A phenylalanine on a loop of the target was the landmark of this site, and the starting design surrounded it with side chains. The target was a tRNA_anti-like family protein from an unclassified Synechococcus, and the binder was a 78-residue minibinder. Nothing was measured: every structure and every effect on binding described here was computed.

Target sequence: MLEKTGLPLLLAIGLFAPKALAQIRIYNVNAIHDLYSENELAAKKLYHNKNAIVFGRVDKVDNEHVIIEGNSELGRLFCKYSDQDLNKILELREDSRVQVGGKLEISWAPFGMFLSMNDCRVI

Starting binder sequence: MTKEELVAKIKALRAEFKALKEAGKATKRTGQDAMDKGIALLLRFADEHNLPSDFLEDPEEYGEVATAMQELKDLINS

That phenylalanine, F111, formed a hydrophobic patch with the target's L74, F78 and F114, bordered by charged residues such as D59, K60, E64 and R76. The binder laid helix 2 across the patch, reached the target's W108 with the following loop, and met F111 with helix 3. Each step edited the current lead, initially the starting design, and was compared with it.

Step 1 was I39L/A66E, and its predicted effect on affinity was strongly detrimental. The binder's I39, in helix 2, had rested against the target's L74, F78 and F114, while A66, in helix 3, had touched P110. The variant could not be placed reliably. Either a reshaped side chain in the patch or a charge beside the proline could have been responsible.

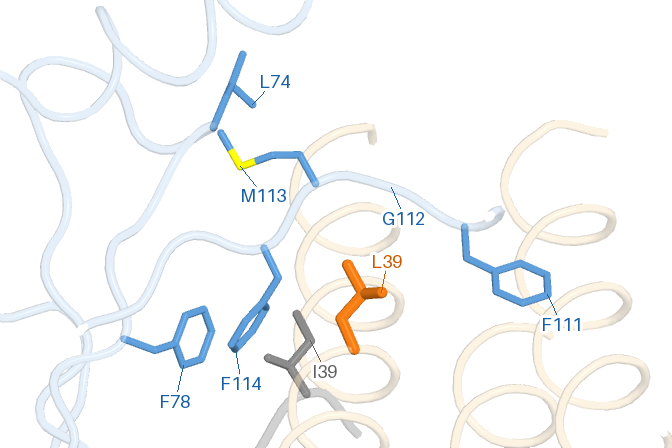
I39L near the target's L74, F78, F111 and F114, with the old side chain in gray, the new one in orange and target residues in blue. In every panel, a dashed line is a polar contact in that particular model; the text follows the consensus of the predictions, so the two can differ.

Step 2 was R29K/R44S, and my read of the prediction was a large loss in affinity. On helix 2 of the binder, R29 had formed a salt bridge with the target's D59, and R44 with E64. K29 paired with E94 instead, S44 found no lasting partner, and the binder's I39 lost touch with the target's L74. The damage could not be assigned to either edit alone.

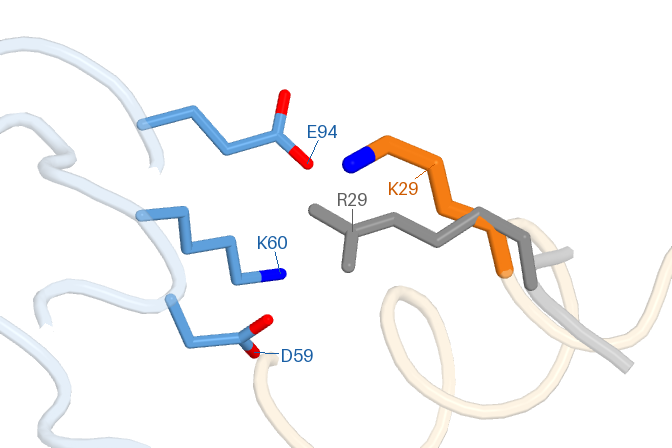
R29K with the target's D59, K60 and E94.

In step 3, the L43V variant's predicted affinity fell sharply. The binder's L43, in helix 2, had nestled among the target's H65, F78, F114 and S116, and with valine no dependable binding mode emerged. Valine is shorter and branches next to the backbone, so it probably could not fill the same space.

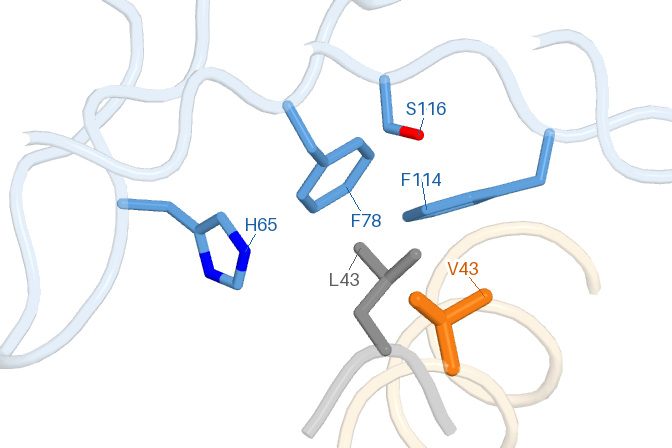
L43V with the target's H65, F78, F114 and S116.

Step 4 gave the binder A40D, which was predicted to underperform the current lead by far. A40, in helix 2, had only grazed the target's D62, E64, H65 and F78, yet the variant had no credible docked position. Aspartate presumably brought both extra bulk and a negative charge too near the target's acids.

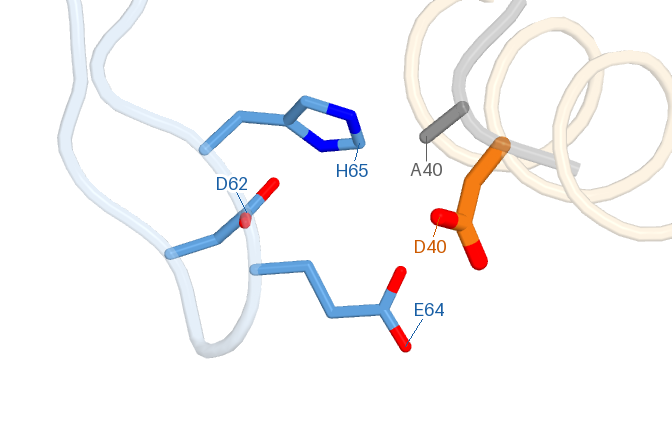
A40D with the target's D62, E64 and H65.

For step 5, M35K, the computed effect on affinity was severely harmful. The binder's M35, in helix 2, had lain against the target's L74 and F111, and the lysine variant settled into no clear arrangement. Lysine is similarly long and flexible, but its charged tip is costly to shield from water, which likely made it a poor partner for this patch.

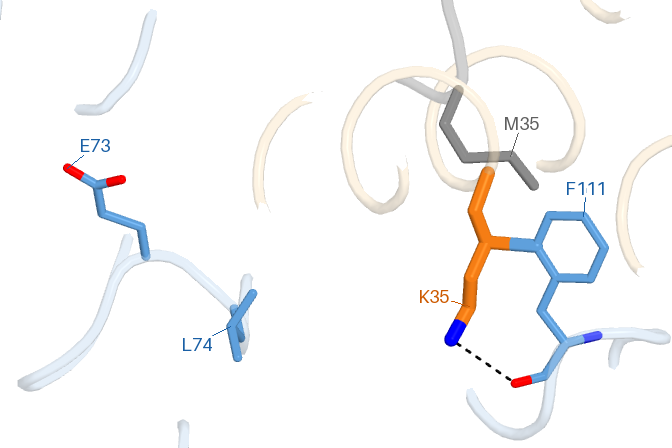
M35K with the target's E73, L74 and F111.

My read on step 6, R44Y, was a large predicted drop in affinity. Tyrosine merely brushed the target's E64, where arginine had made a salt bridge, and the binder's I39 again parted from the target's L74. This edit came alone and echoed the changes seen with S44, suggesting that the charge pair helped seat helix 2.

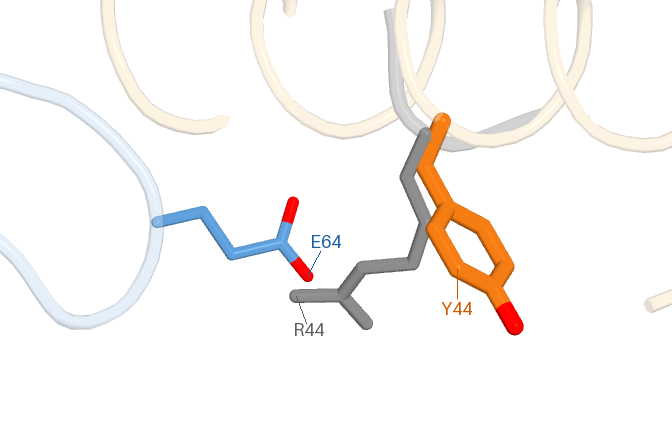
R44Y with the target's E64.

In step 7, the modelled affinity of L42A/L56I decreased greatly. The binder's L42, in helix 2, had covered the target's F111 and F114, whereas alanine kept no steady contact. In the binder's loop, L56 had met A109 and F111, but isoleucine met W108 instead. The binder shifted, and its D33 traded the target's K60 for R76. Thinner cover over F111, through either edit, was a plausible cause.

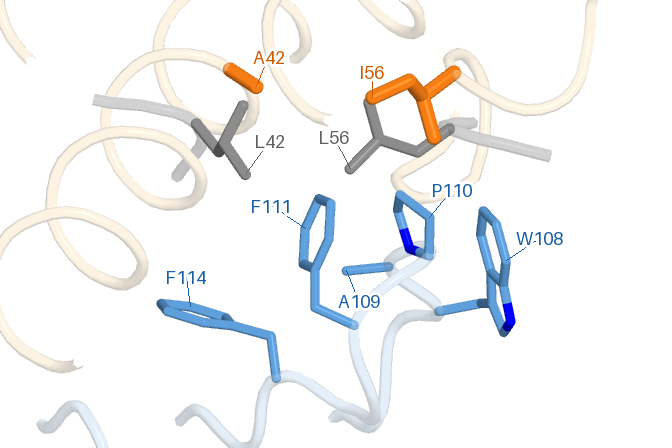
L56I and L42A with the target's W108, A109, P110, F111 and F114.

Step 8 introduced D33T/L42E, a binder predicted to fall far behind the current lead. It docked in a different way altogether. In helix 2, D33's salt bridge with the target's K60 gave way to a glancing contact between T33 and N71, while E42 paired with R97 instead of covering F111 and F114. A carboxylate suits those rings poorly, though D33T may also have contributed.

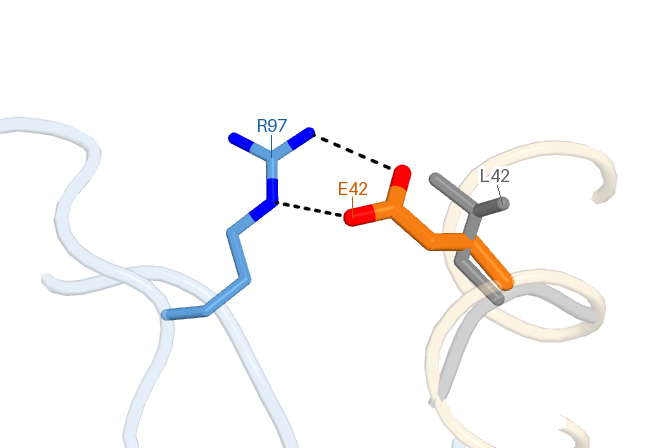
L42E with the target's R97, the old binder laid onto the new pose.

Step 9 was R29Y, and its expected effect on affinity was strongly detrimental. The binder's R29 had paired with the target's D59, despite lying near the like-charged R76. With tyrosine, the complex could not be modelled with confidence. A neutral ring cannot make that salt bridge, so the attraction may have mattered more than the repulsion.

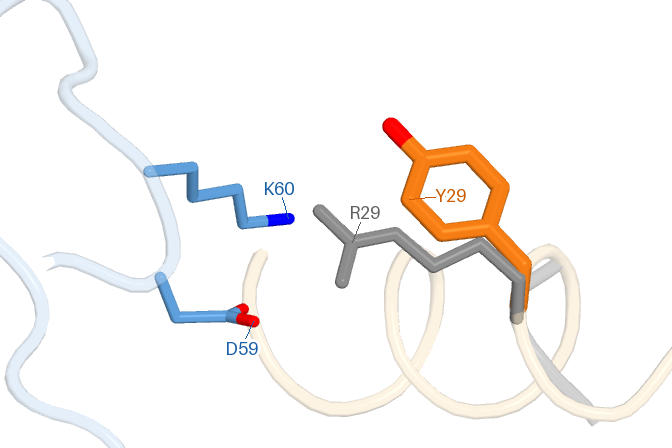
R29Y with the target's D59 and K60, the variant laid onto the earlier design's pose.

Step 10 was D33N/E57Q, and I read the prediction as a gain in affinity. The binder's N33 hydrogen-bonded to the target's K60 in place of the salt bridge. In the binder's loop, Q57 gave up E57's hydrogen bond to W108 but lay against both W108 and A109. The binder's L56 also reached the target's F114, and its K73 reached E73. Swapping acids for amides perhaps allowed a closer fit, although neither edit was tested alone. Both were carried forward in the current lead.

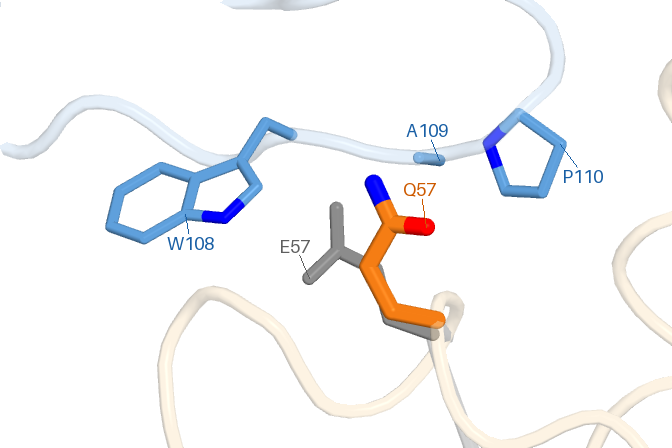
E57Q with the target's W108, A109 and P110.

Step 11 applied L43V to this new lead, and predicted affinity decreased steeply. Leucine had still been in contact with the target's F78, F114 and S116, and valine once more left the binder without a reliable placement. The edits elsewhere had apparently not eased the demands on this position.

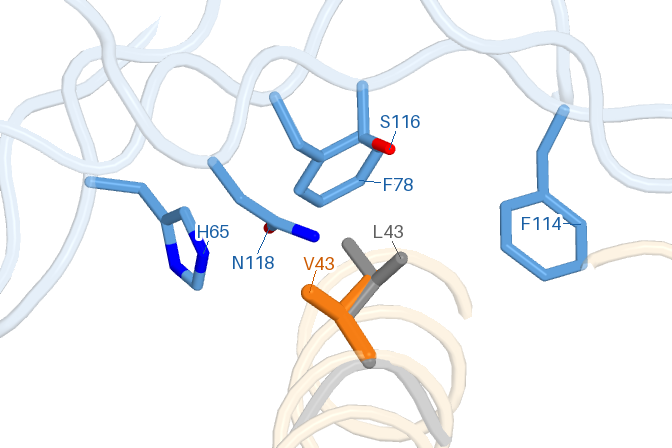
L43V with the target's H65, F78, F114, S116 and N118.

In step 12, the binder carrying D36S was predicted to outperform the current lead. D36, in helix 2, had formed salt bridges with the target's K60 and R76 and touched I67 and F78, but it also sat near the negative D59. Serine kept the F78 contact and hydrogen-bonded to R76. The binder's Q32 gained a backbone hydrogen bond with R76, while N33 lost its bond to K60. A small, neutral side chain probably relieved repulsion and spared the cost of burying a charge. The edit joined D33N/E57Q in the current lead.

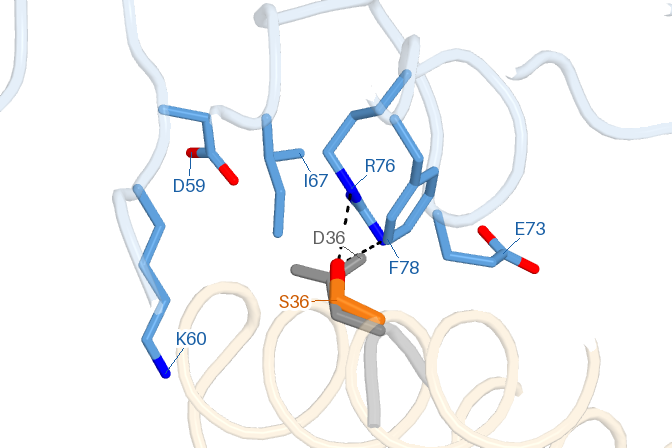
D36S with the target's D59, K60, I67, R76 and F78.

For step 13, M69Q, the predicted effect on affinity was heavily unfavorable. The binder's M69 had pressed against the target's F111 from helix 3, and the variant yielded no trustworthy complex. Glutamine is close to methionine in size, so its polar amide was the likelier problem beside the ring.

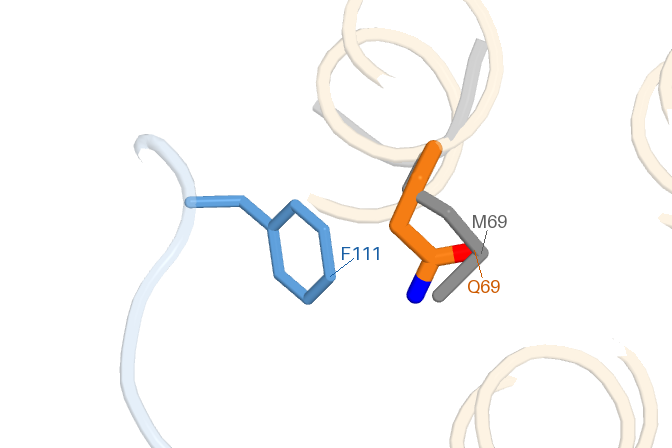
M69Q with the target's F111, the variant laid onto the earlier design's pose.

My read on step 14, A40H, was a loss in predicted affinity. Alanine had only skimmed the target's H65 and F78, whereas histidine hydrogen-bonded to D62 and E64 and leaned on E64 and H65. These new contacts did not explain the loss. Since aspartate had also fared poorly here, the position may simply have favored a small residue.

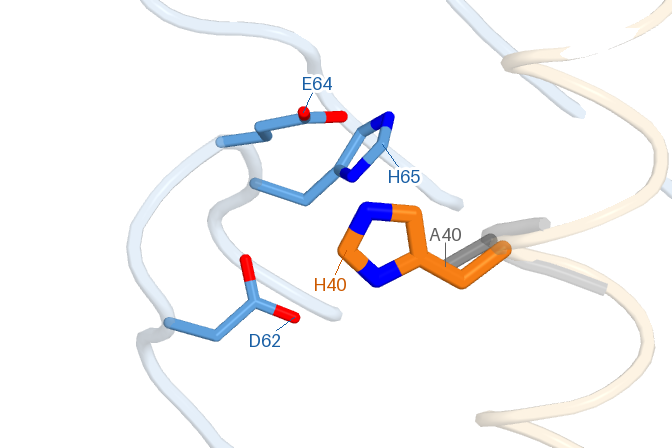
A40H with the target's D62, E64 and H65.

In step 15, the computed affinity of R29K/Q57F decreased. The binder's K29 kept the salt bridges that R29 now made with the target's D59 and E94, but lacked its hydrogen bond to the D59 backbone. F57 added P110 to the W108 and A109 contacts of glutamine. Meanwhile the binder's K37 came near the target's like-charged K60. The lost bond or the new repulsion may have outweighed the added packing, but the edits were not separated.

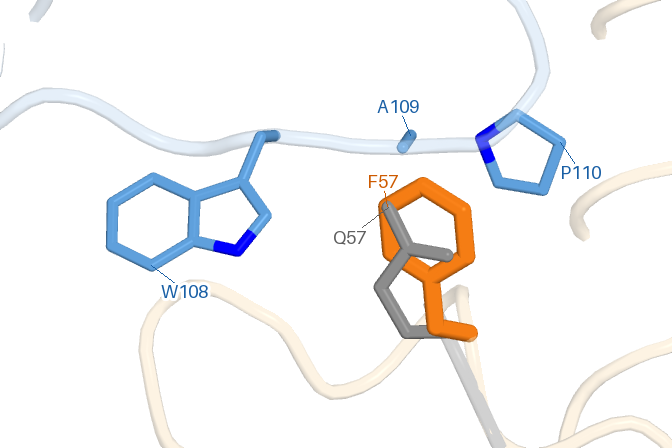
Q57F with the target's W108, A109 and P110.

Step 16 gave the binder S36E, which was expected to bind far more weakly than the current lead. Serine had hydrogen-bonded to the target's R76 and touched F78, while glutamate left the docking uncertain. It restored the negative charge near D59 on a longer side chain than aspartate, consistent with a spot that preferred something small and neutral.

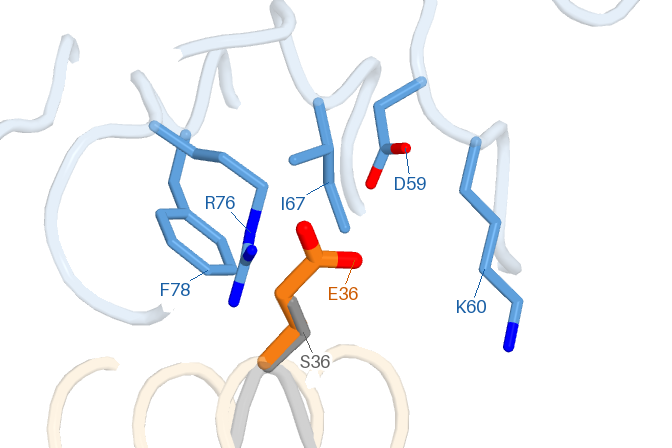
S36E with the target's D59, K60, I67, R76 and F78, the variant laid onto the earlier design's pose.

Step 17 was L43I, and its modelled effect on affinity was strongly detrimental. Leucine's fit against the target's F78, F114 and S116 was replaced by no dependable binding mode. Isoleucine matches leucine in size and is just as oily, but branches next to the backbone as valine does. Shape therefore seemed to matter here, beyond hydrophobicity.

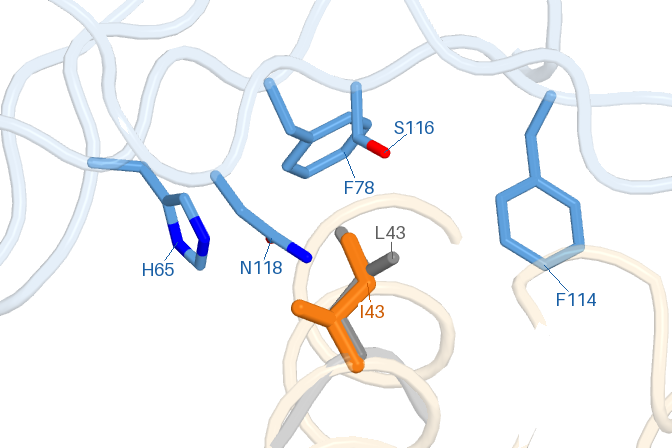
L43I with the target's H65, F78, F114 and S116, the variant laid onto the earlier design's pose.

Step 18 was K28S, and I read the prediction as a large loss in affinity. The binder's K28, in helix 2, had made only faint contact with the target's N71, yet the serine variant could not be placed reliably. The contacts did not account for this, although serine's weaker tendency to form helices might have played a part.

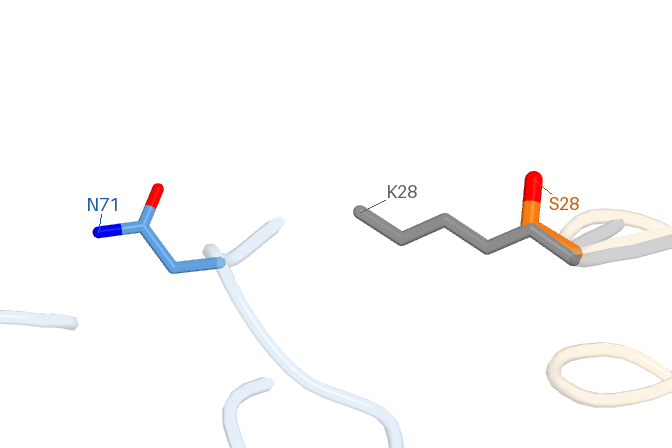
K28S with the target's N71, the variant laid onto the earlier design's pose.

The best design overall was the lead from step 12, carrying D33N/D36S/E57Q. It was predicted to bind better than the start, and its interface was modelled with confidence.

Final binder sequence: MTKEELVAKIKALRAEFKALKEAGKATKRTGQNAMSKGIALLLRFADEHNLPSDFLQDPEEYGEVATAMQELKDLINS

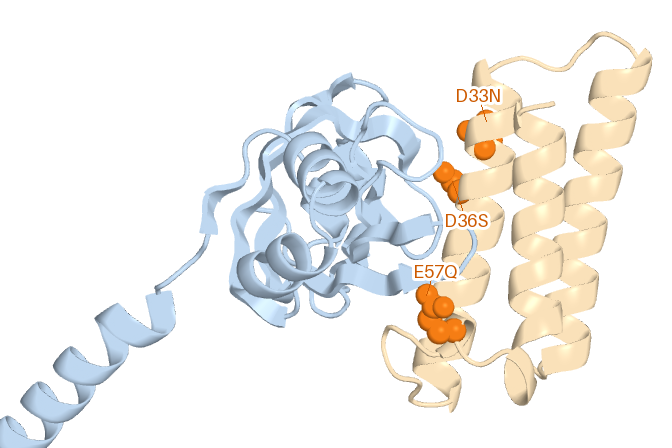
The whole final complex, with the target in pale blue, the binder in pale orange and the side chains that differ from the start as orange spheres.

For this target, the predictions favored a closely fitted hydrophobic face over L74, F78, F111 and F114. On the binder, that meant methionine at 35 and 69, and leucine rather than valine or isoleucine at 43. I39, L42 and L56 completed the face, though they were only edited alongside other positions. Charged or polar replacements within it were best avoided.

Around that face, the predictions favored arginine at binder positions 29 and 44, facing the target's D59 and E64, and keeping K28 for reasons that stayed unclear. They preferred a small, neutral serine at 36 beside the target's R76, alanine at 40, and, as a pair, amides at 33 and 57. Acids at 36 or 40 were disfavored, and added contacts alone did not guarantee stronger predicted binding.